The starting design was a 68-residue helical minibinder, modelled against a DinB-like domain-containing protein from Bacillaceae.

Target sequence: MTDERSVLNEYASLTDWLQEIAMKMSEEVFFSSIKPGKWSPAEIISHIRAWDDYLLQERISYLSSGASLTGLASTVEEVNRSAAAHAHSGFSKDEIINETVKERQKVVEHLKPLGRKQWTDTFYIDKFPLCLTSYIKGLIEHDEHHKLQIEVFMSEHGLLLSLN

Starting binder: MKTAKDYLRAGLEAIWDGDLAEARRILKEFERRFGGREYSDDEVERIRVLPEYDQPAINAFIKELIER

The predicted pose of the binder on its target:
């Protein structure tokens, strides 16, 4: 398996993890803050969805060799605020999880046809050089951070995941 | 926190959690302790503005600096 194909498969694997959350976490626990003043699993998962949507709308559709994109400071706070508001809008646990699975799948489908050159070519966000491989690896690390937060919270409620 | 890498990791995790005020506090302390020593003025400036970028982009920016 090529390096970029391995990275893509790892990025896509969040959907398996999300199905485990849907099966094992109650509605009540899903909407409970992991600690006082912190996000709930609902807010964390909506946050992941919102950033996948940002990637799709603002980044991945505009990438080309040598592309120059901008950083948007107001977008960070605005995306996070919108994600938190979405989590509180009356959607069920299964609706939030299914939306997040679908958004991840959309990103994966845009990445699948890309060849090795497109994964390794340099593009820019402001003056910062990146390639798609490092960008997606960064998203995987972001996912792992939030997965750990939720898994610790589940463990505190006596819930166990079967994932490796 | 003890090393420059510890500060960068803590700042990144605060950004990931949406705690941008905490992230800015941590990264300001990073600048105070390590700016002009292990990190050039340009690198410090790039680190200072990280809370202003999309989450996927900052992961890629900061990883190189953490691994150097």
């Amino acid at each position: 398996m090529t390096d970029e194909r391995s990275v893509l498969n790892e990025y896509a694997s969040l959907t398996d993890w999300l199905q485990e959350i849907a099966m094992k976490m109650s509605e009540e626990v899903f909407f409970s803050s992991i600690k006082p003043g912190k996000w709930s699993p609902a807010e964390i998962i909506s946050h992941i969805r919102a950033w996948d949507d940002y990637l799709l709308q603002e980044r991945i559709s505009y990438l080309s060799s040598g592309a120059s994109l901008t950083g948007l400071a107001s977008t960070v706070e605005e995306v996070n605020r919108s994600a938190a508001a979405h989590a509180h809008s009356g959607f069920s646990k299964d609706e939030i999880i299914n939306e997040t699975v679908k958004e991840r799948q959309k990103v994966v489908e845009h990445l699948k046809p890309l060849g090795r050159k497109q994964w390794t070519d340099t593009f820019y966000i402001d003056k910062f050089p990146l390639c798609l491989t490092s960008y997606i690896k960064g998203l995987i690390e972001h996912d792992e951070h939030h997965k750990l937060q939720i898994e610790v919270f589940m463990s505190e409620h006596g819930l166990l995941l079967s994932l490796n | 926190m003890k090393t420059a890498k510890d500060y960068l990791r803590a700042g990144l995790e605060a950004i990931w959690d949406g705690d941008l005020a905490e992230a800015r506090r941590i990264l300001k302390e990073f600048e105070r302790r390590f700016g002009g020593r292990e990190y050039s003025d340009d690198e410090v400036e790039r680190i200072r503005v990280l809370p202003e970028y999309d989450q996927p982009a900052i992961n890629a920016f900061i990883k190189e600096l953490i691994e150097r």

The binder's first helix laid E13, W16 and D17 against a histidine-rich target helix. Its second helix reached target V76 and E77, and its third met the stretch around target F128. Binder D54, in the following loop, paired with target R59, while the fourth helix ran from target W51 past Y135 to E141. All structures and binding outcomes here were computed, not measured. The starting design served as the first lead.

The first variant, D17W+N59S, replaced an aspartate hydrogen-bonded to target H145 and Q149 and an asparagine bonded to the backbone of target G138. In the prediction, the pair seemed to hurt binding badly. W17 lay against target K38, W39 and Q149, and S59 still touched G138, but the hydrogen bonds were gone. The added bulk probably made a poor substitute for them.

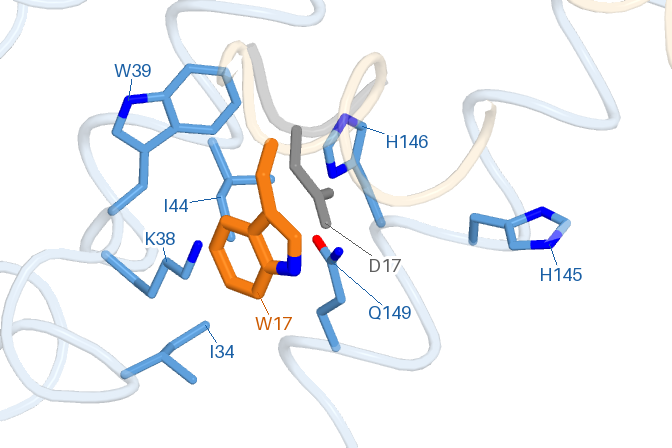
D17W near target K38, W39, H145 and Q149, with the old side chain gray, the new one orange and target residues blue. Each close-up shows one of several predicted models, with close polar atoms joined by dashes; only those that persist from model to model count as bonds in the text.

D54W replaced the loop aspartate, which paired with target R59, rested on Y54 and hydrogen-bonded to Y135. After this swap, the binder showed a loss in predicted affinity. It adopted a different pose, with W54 only grazing target Y135 and G138. A large neutral ring apparently could not stand in for the carboxylate.

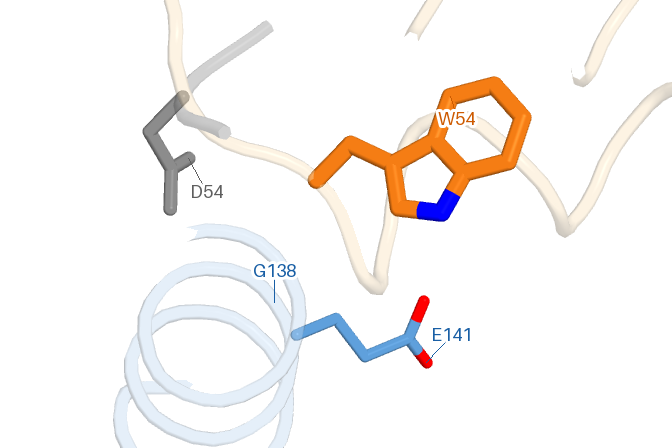
D54W near target G138 and E141, with the old binder laid onto the new pose.

W16E+A57L changed a tryptophan lying across target E141, H142 and H145, and an alanine touching target Y135. Were the binder to take on both, the computed result would be a severe loss of binding. No reliable pose emerged, so contacts could not explain the result or apportion it between the swaps.

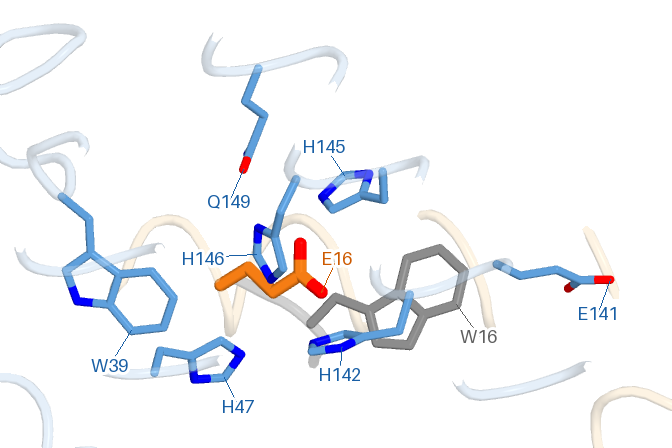
W16E near target E141, H142, H145 and H146, with the variant laid onto the earlier design's pose.

K63L exchanged a fourth-helix lysine that formed a salt bridge with target E141. When binding was modelled, the result was a gain, and this variant became the current lead. L63 rested against target E141, whose charge found a new partner in binder R9. Leucine plausibly covered the glutamate's nonpolar stem while the ion pairing continued elsewhere.

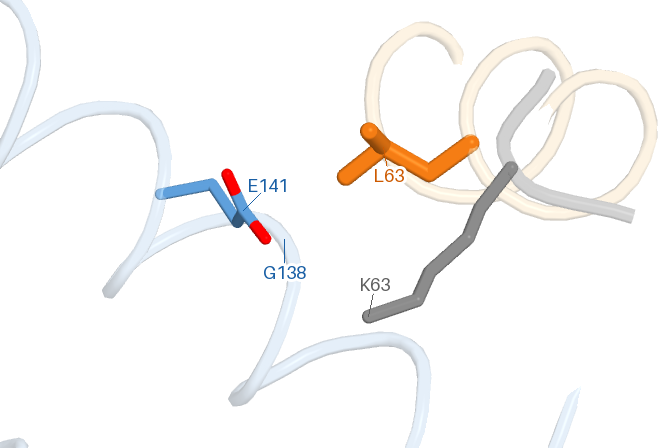
K63L beside target G138 and E141.

D17Q+F61L altered the aspartate bonded to target H145 and Q149 and a fourth-helix phenylalanine resting on target F128 and L130. Following these swaps, the binder was expected to bind less tightly than the current lead. Q17 held H145 but lost Q149, while L61 kept both neighbours. Either the missing bond or the smaller hydrophobic surface could have been responsible.

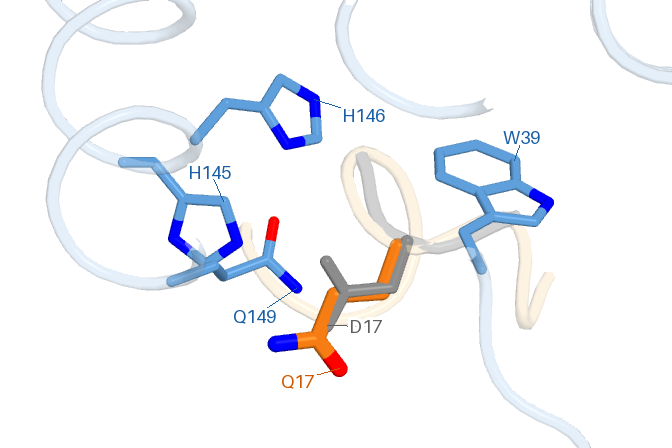
D17Q among target W39, H145, H146 and Q149.

L20M+P51V changed a second-helix leucine on target V76 and E77 and a third-helix proline that brushed target L72. The pair seemed to help predicted binding and joined K63L in the current lead. M20 kept the same partners, and V51 only skimmed target V76. Elsewhere, binder R24 and E45 gained salt bridges to target E77 and K127, respectively, and binder L50 met target F128, although the R9 bridge and some contacts of binder Y53 lapsed. The benefit may have been indirect, through a resettling of the helices.

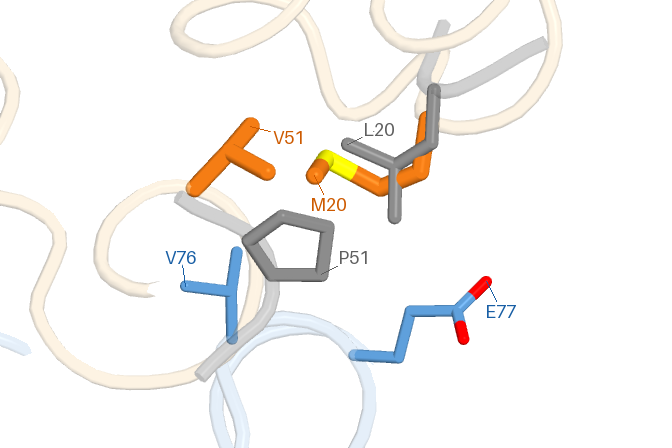
L20M+P51V with target V76 and E77.

D17Q+A57L again changed the partner of target H145 and Q149, along with an alanine lightly touching target I125, L130 and Y135. After these swaps, computed affinity fell far below that of the current lead. Q17 made only glancing contacts, while L57 pressed on target L130 and Y135. Leucine may have crowded a tight spot, compounding the loss of the aspartate's bonds.

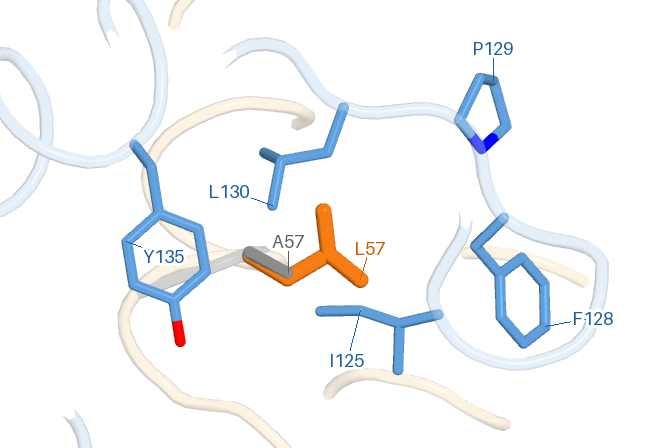
A57L facing target I125, F128, L130 and Y135.

D54T+Q55K replaced the aspartate now bonded to target Y54, R59 and Y135, and the adjacent glutamine, which touched target W51 and bonded to H142. Taking on both would, by prediction, cost a great deal of binding. K55 kept those partners and added a bond to target H47, but T54 merely rested on target I125 and D126. Loss of the aspartate's polar network was the likelier cause.

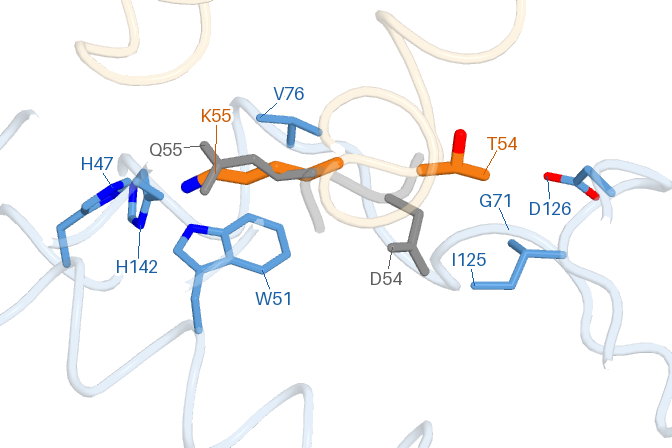
D54T+Q55K with target H47, W51, I125, D126 and H142.

L50Y+P56N changed a third-helix leucine on target F128 and a fourth-helix proline nestled among target W51, Y135 and L139. Modelled binding showed a loss relative to the current lead. Y50 added contacts with target I125 and L130 and a bond to the F128 backbone, whereas N56 lost W51. A polar amide in that hydrophobic patch may have outweighed the tyrosine's additions.

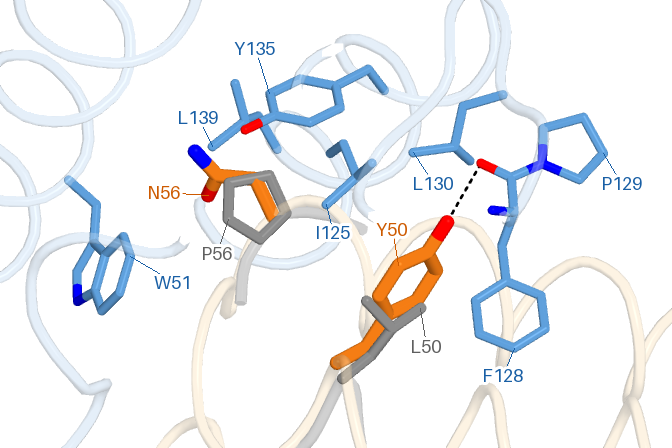
L50Y+P56N with target W51, I125, F128, L130, Y135 and L139.

E45R+D54S exchanged two acids, the partners of target K127 and R59. Following these swaps, the binder was predicted to hold the target far less tightly. R45 found no stable partner, and S54 made only faint contacts, none with target Y54, R59 or Y135. Both salt bridges vanished, and neutral serine was probably too short to sustain the loop's hydrogen bonds.

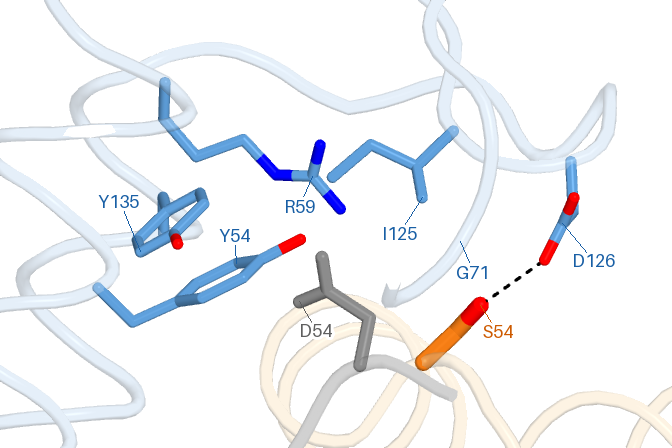
D54S near target Y54, R59, I125, D126 and Y135.

E45A+D54L put nonpolar residues in place of the same partners of target K127 and R59. This pair seemed to hurt computed binding greatly. A45 had no lasting contact, and L54 just brushed target V76. Leucine resembles aspartate in shape, which suggested that the loop needed charge and hydrogen bonding more than volume.

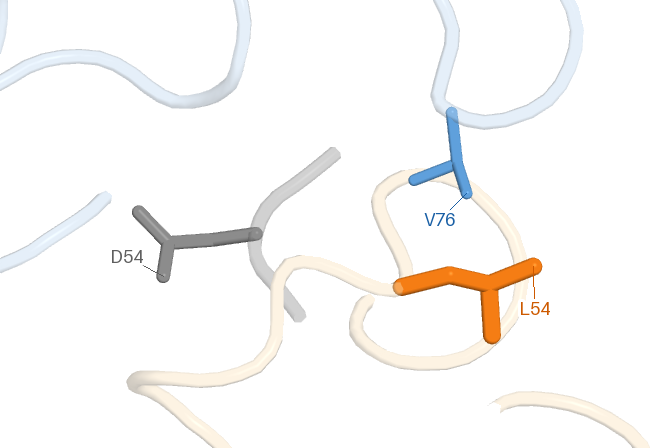
D54L near target V76, with the old binder laid onto the new pose.

R46L+L63S replaced a third-helix arginine, which lay on target F128 and P129 and bonded to the latter's backbone, and the leucine on target E141. After the change, the binder showed lower predicted affinity. L46 touched target K127 and F128 without the backbone bond, and S63 hydrogen-bonded to E141. Losing either the arginine's reach or the leucine's packing could account for the decline.

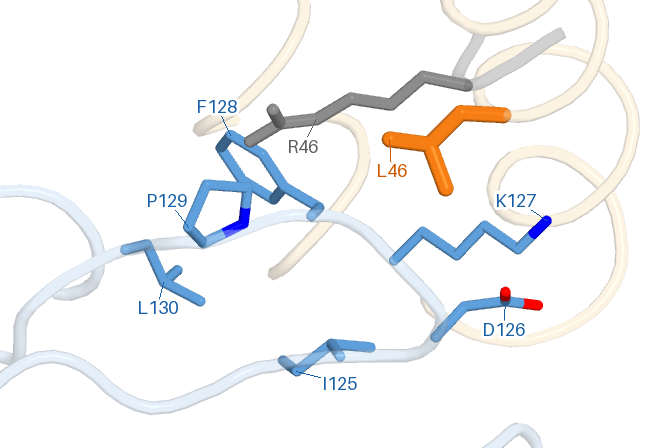
R46L beside target K127, F128 and P129.

P56M changed only the proline seated against target W51, Y135 and L139. Were the binder to adopt it, weaker binding would be expected. M56 kept those neighbours and also reached target Y54, which lost contact with binder D54. Hydrophobicity alone appeared insufficient, and proline's compact, rigid ring may have helped shape the start of the helix.

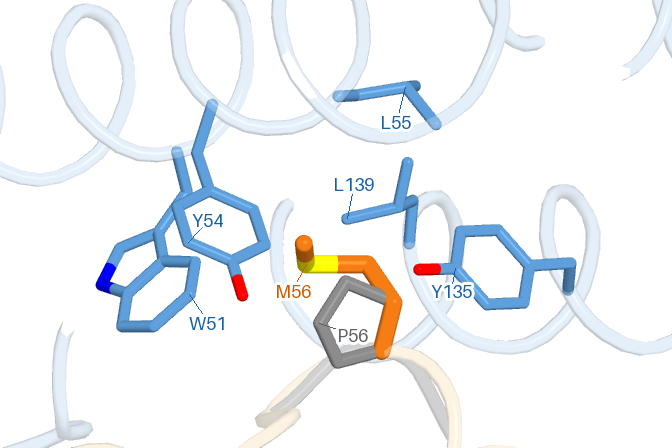
P56M among target W51, Y54, Y135 and L139.

M20L+N59S restored leucine where methionine touched target V76 and E77, and shortened the asparagine bonded to target G138. Binding was computed to be about level with the current lead, which was retained. Both residues kept their packing, though the G138 bond disappeared, as did binder D54's contacts with target Y54. Unless the swaps offset each other, neither methionine nor those interactions were essential, making D17W the likelier source of the first variant's loss.

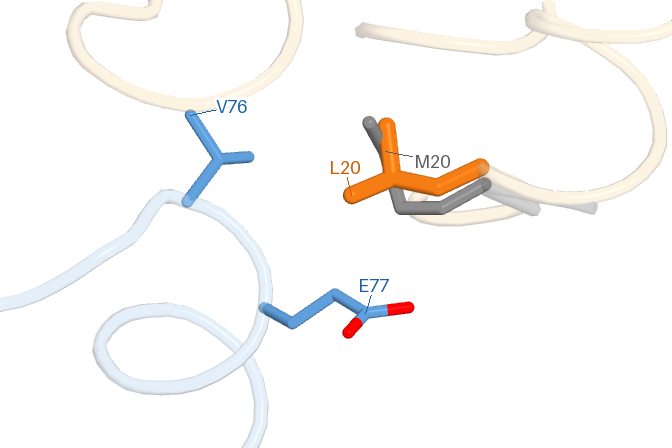
M20L against target V76 and E77.

Q55P replaced the glutamine that opened the fourth helix, touching target W51 and bonding to H142. Following this swap, the binder was expected to bind about as tightly as before, and the lead stood. P55 lay against target W51 and V76. Proline is often comfortable at the start of a helix, and its packing may have balanced the lost bond.

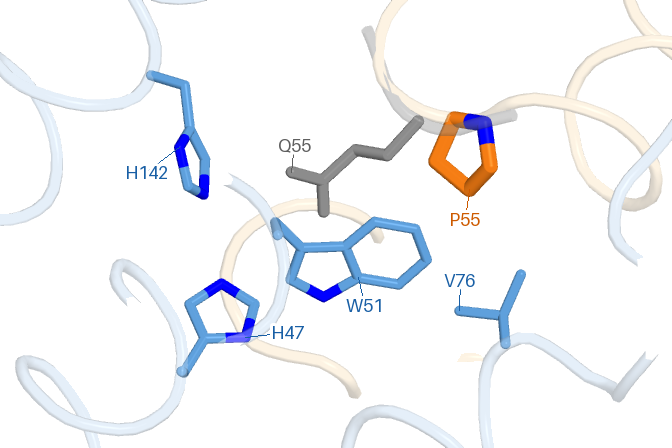
Q55P with target H47, W51, V76 and H142.

Y53K+Q55P combined that swap with replacement of a third-helix tyrosine that rested on target L72 and T75 and made a backbone hydrogen bond with Y54. The pair seemed neutral for predicted binding and was not kept. K53 formed a salt bridge with target D126 and a backbone bond with L72, while P55 again met target W51 and V76. One set of contacts apparently substituted for another.

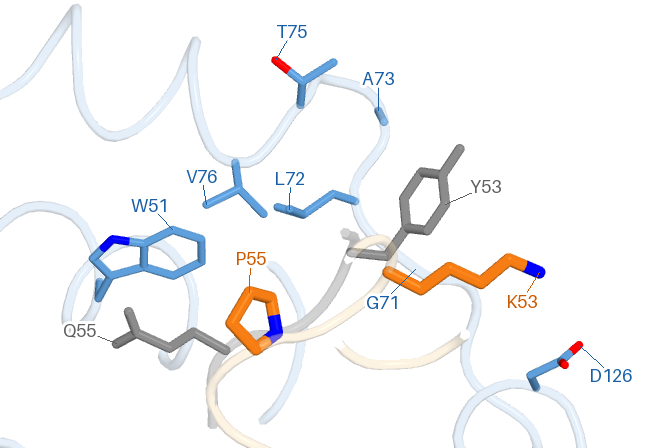
Y53K+Q55P with target W51, L72, T75, V76 and D126.

R24K+P56E changed the second-helix arginine paired with target E77 and the proline among target W51, Y135 and L139. After these swaps, modelled affinity dropped sharply. K24 held no steady partner, and E56 kept W51 and Y135 but lost L139. Placing a charge in that hydrophobic patch was probably costly, though the broken salt bridge may have contributed.

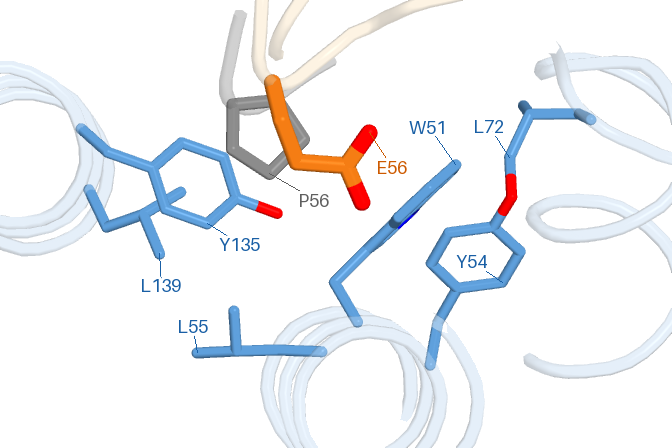
P56E among target W51, Y54, Y135 and L139.

E52K reversed the charge of a third-helix glutamate that sat near target E77 and shared a backbone hydrogen bond with V76. Adopting it would leave predicted binding about unchanged, so the lead remained. The backbone bond survived and the like-charge pairing disappeared, but binder E45 lost its bridge to target K127. These effects may have cancelled, or each may have mattered little.

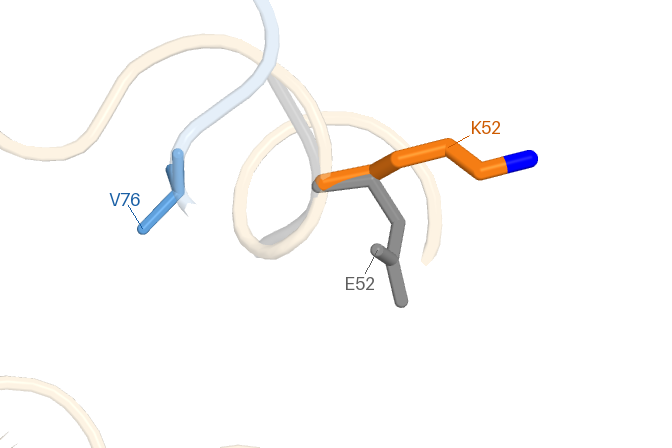
E52K beside target V76.

N59T exchanged the asparagine that touched target G138 and bonded to its backbone. When binding was modelled, the result was near parity with the current lead, and the swap was not carried forward. T59 kept the contact without the bond, suggesting again that a modest side chain sufficed there.

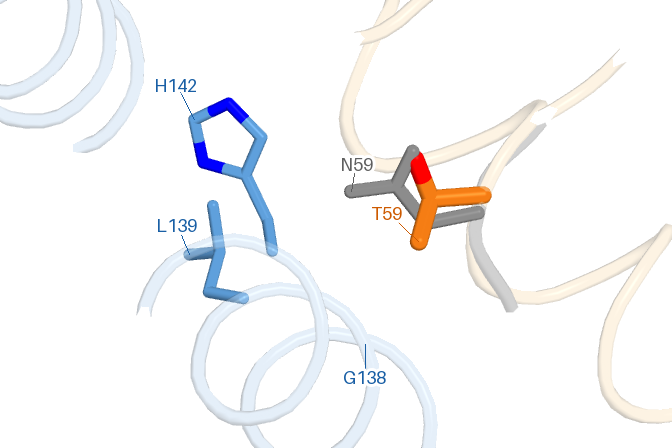
N59T near target G138, L139 and H142.

The best design overall carried L20M+P51V+K63L. It was predicted to bind far better than the starting design, with a confidently modelled interface.

Final binder: MKTAKDYLRAGLEAIWDGDMAEARRILKEFERRFGGREYSDDEVERIRVLVEYDQPAINAFILELIER

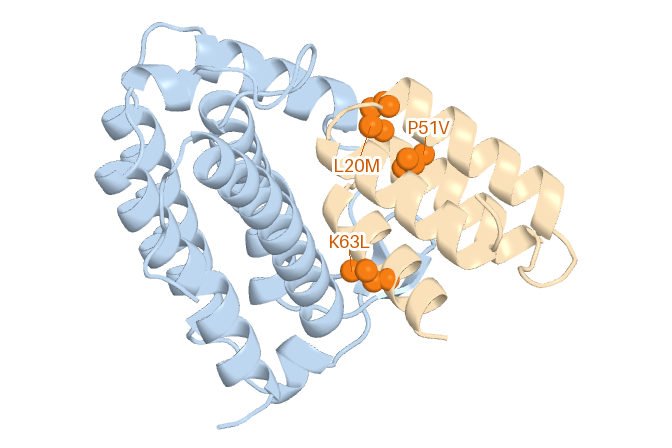
The final complex, with the target pale blue, the binder pale orange and the side chains that differ from the start shown as orange spheres.

Against this target, the predictions most consistently favored aspartate at binder position 54, facing target R59 and Y135, and compact proline at 56, against target W51, Y135 and L139. Every variant that replaced either fared worse. They also favored leucine over lysine at 63, beside target E141, and the M20 and V51 pair, although leucine appeared acceptable at 20. On the less direct evidence of paired swaps, they favored keeping the binder's aromatic W16 and hydrogen-bonding D17 on the histidine-rich helix, small A57 near target Y135, and R46 and F61 near target F128.

Binder positions 52, 53, 55 and 59 accepted the alternatives tried without predicted gain. The changes to avoid were removing the carboxylate at 54, putting a long, polar or charged residue at 56, and probably enlarging 17 or 57. New contacts did not make up for disturbing those positions in any of the modelled variants.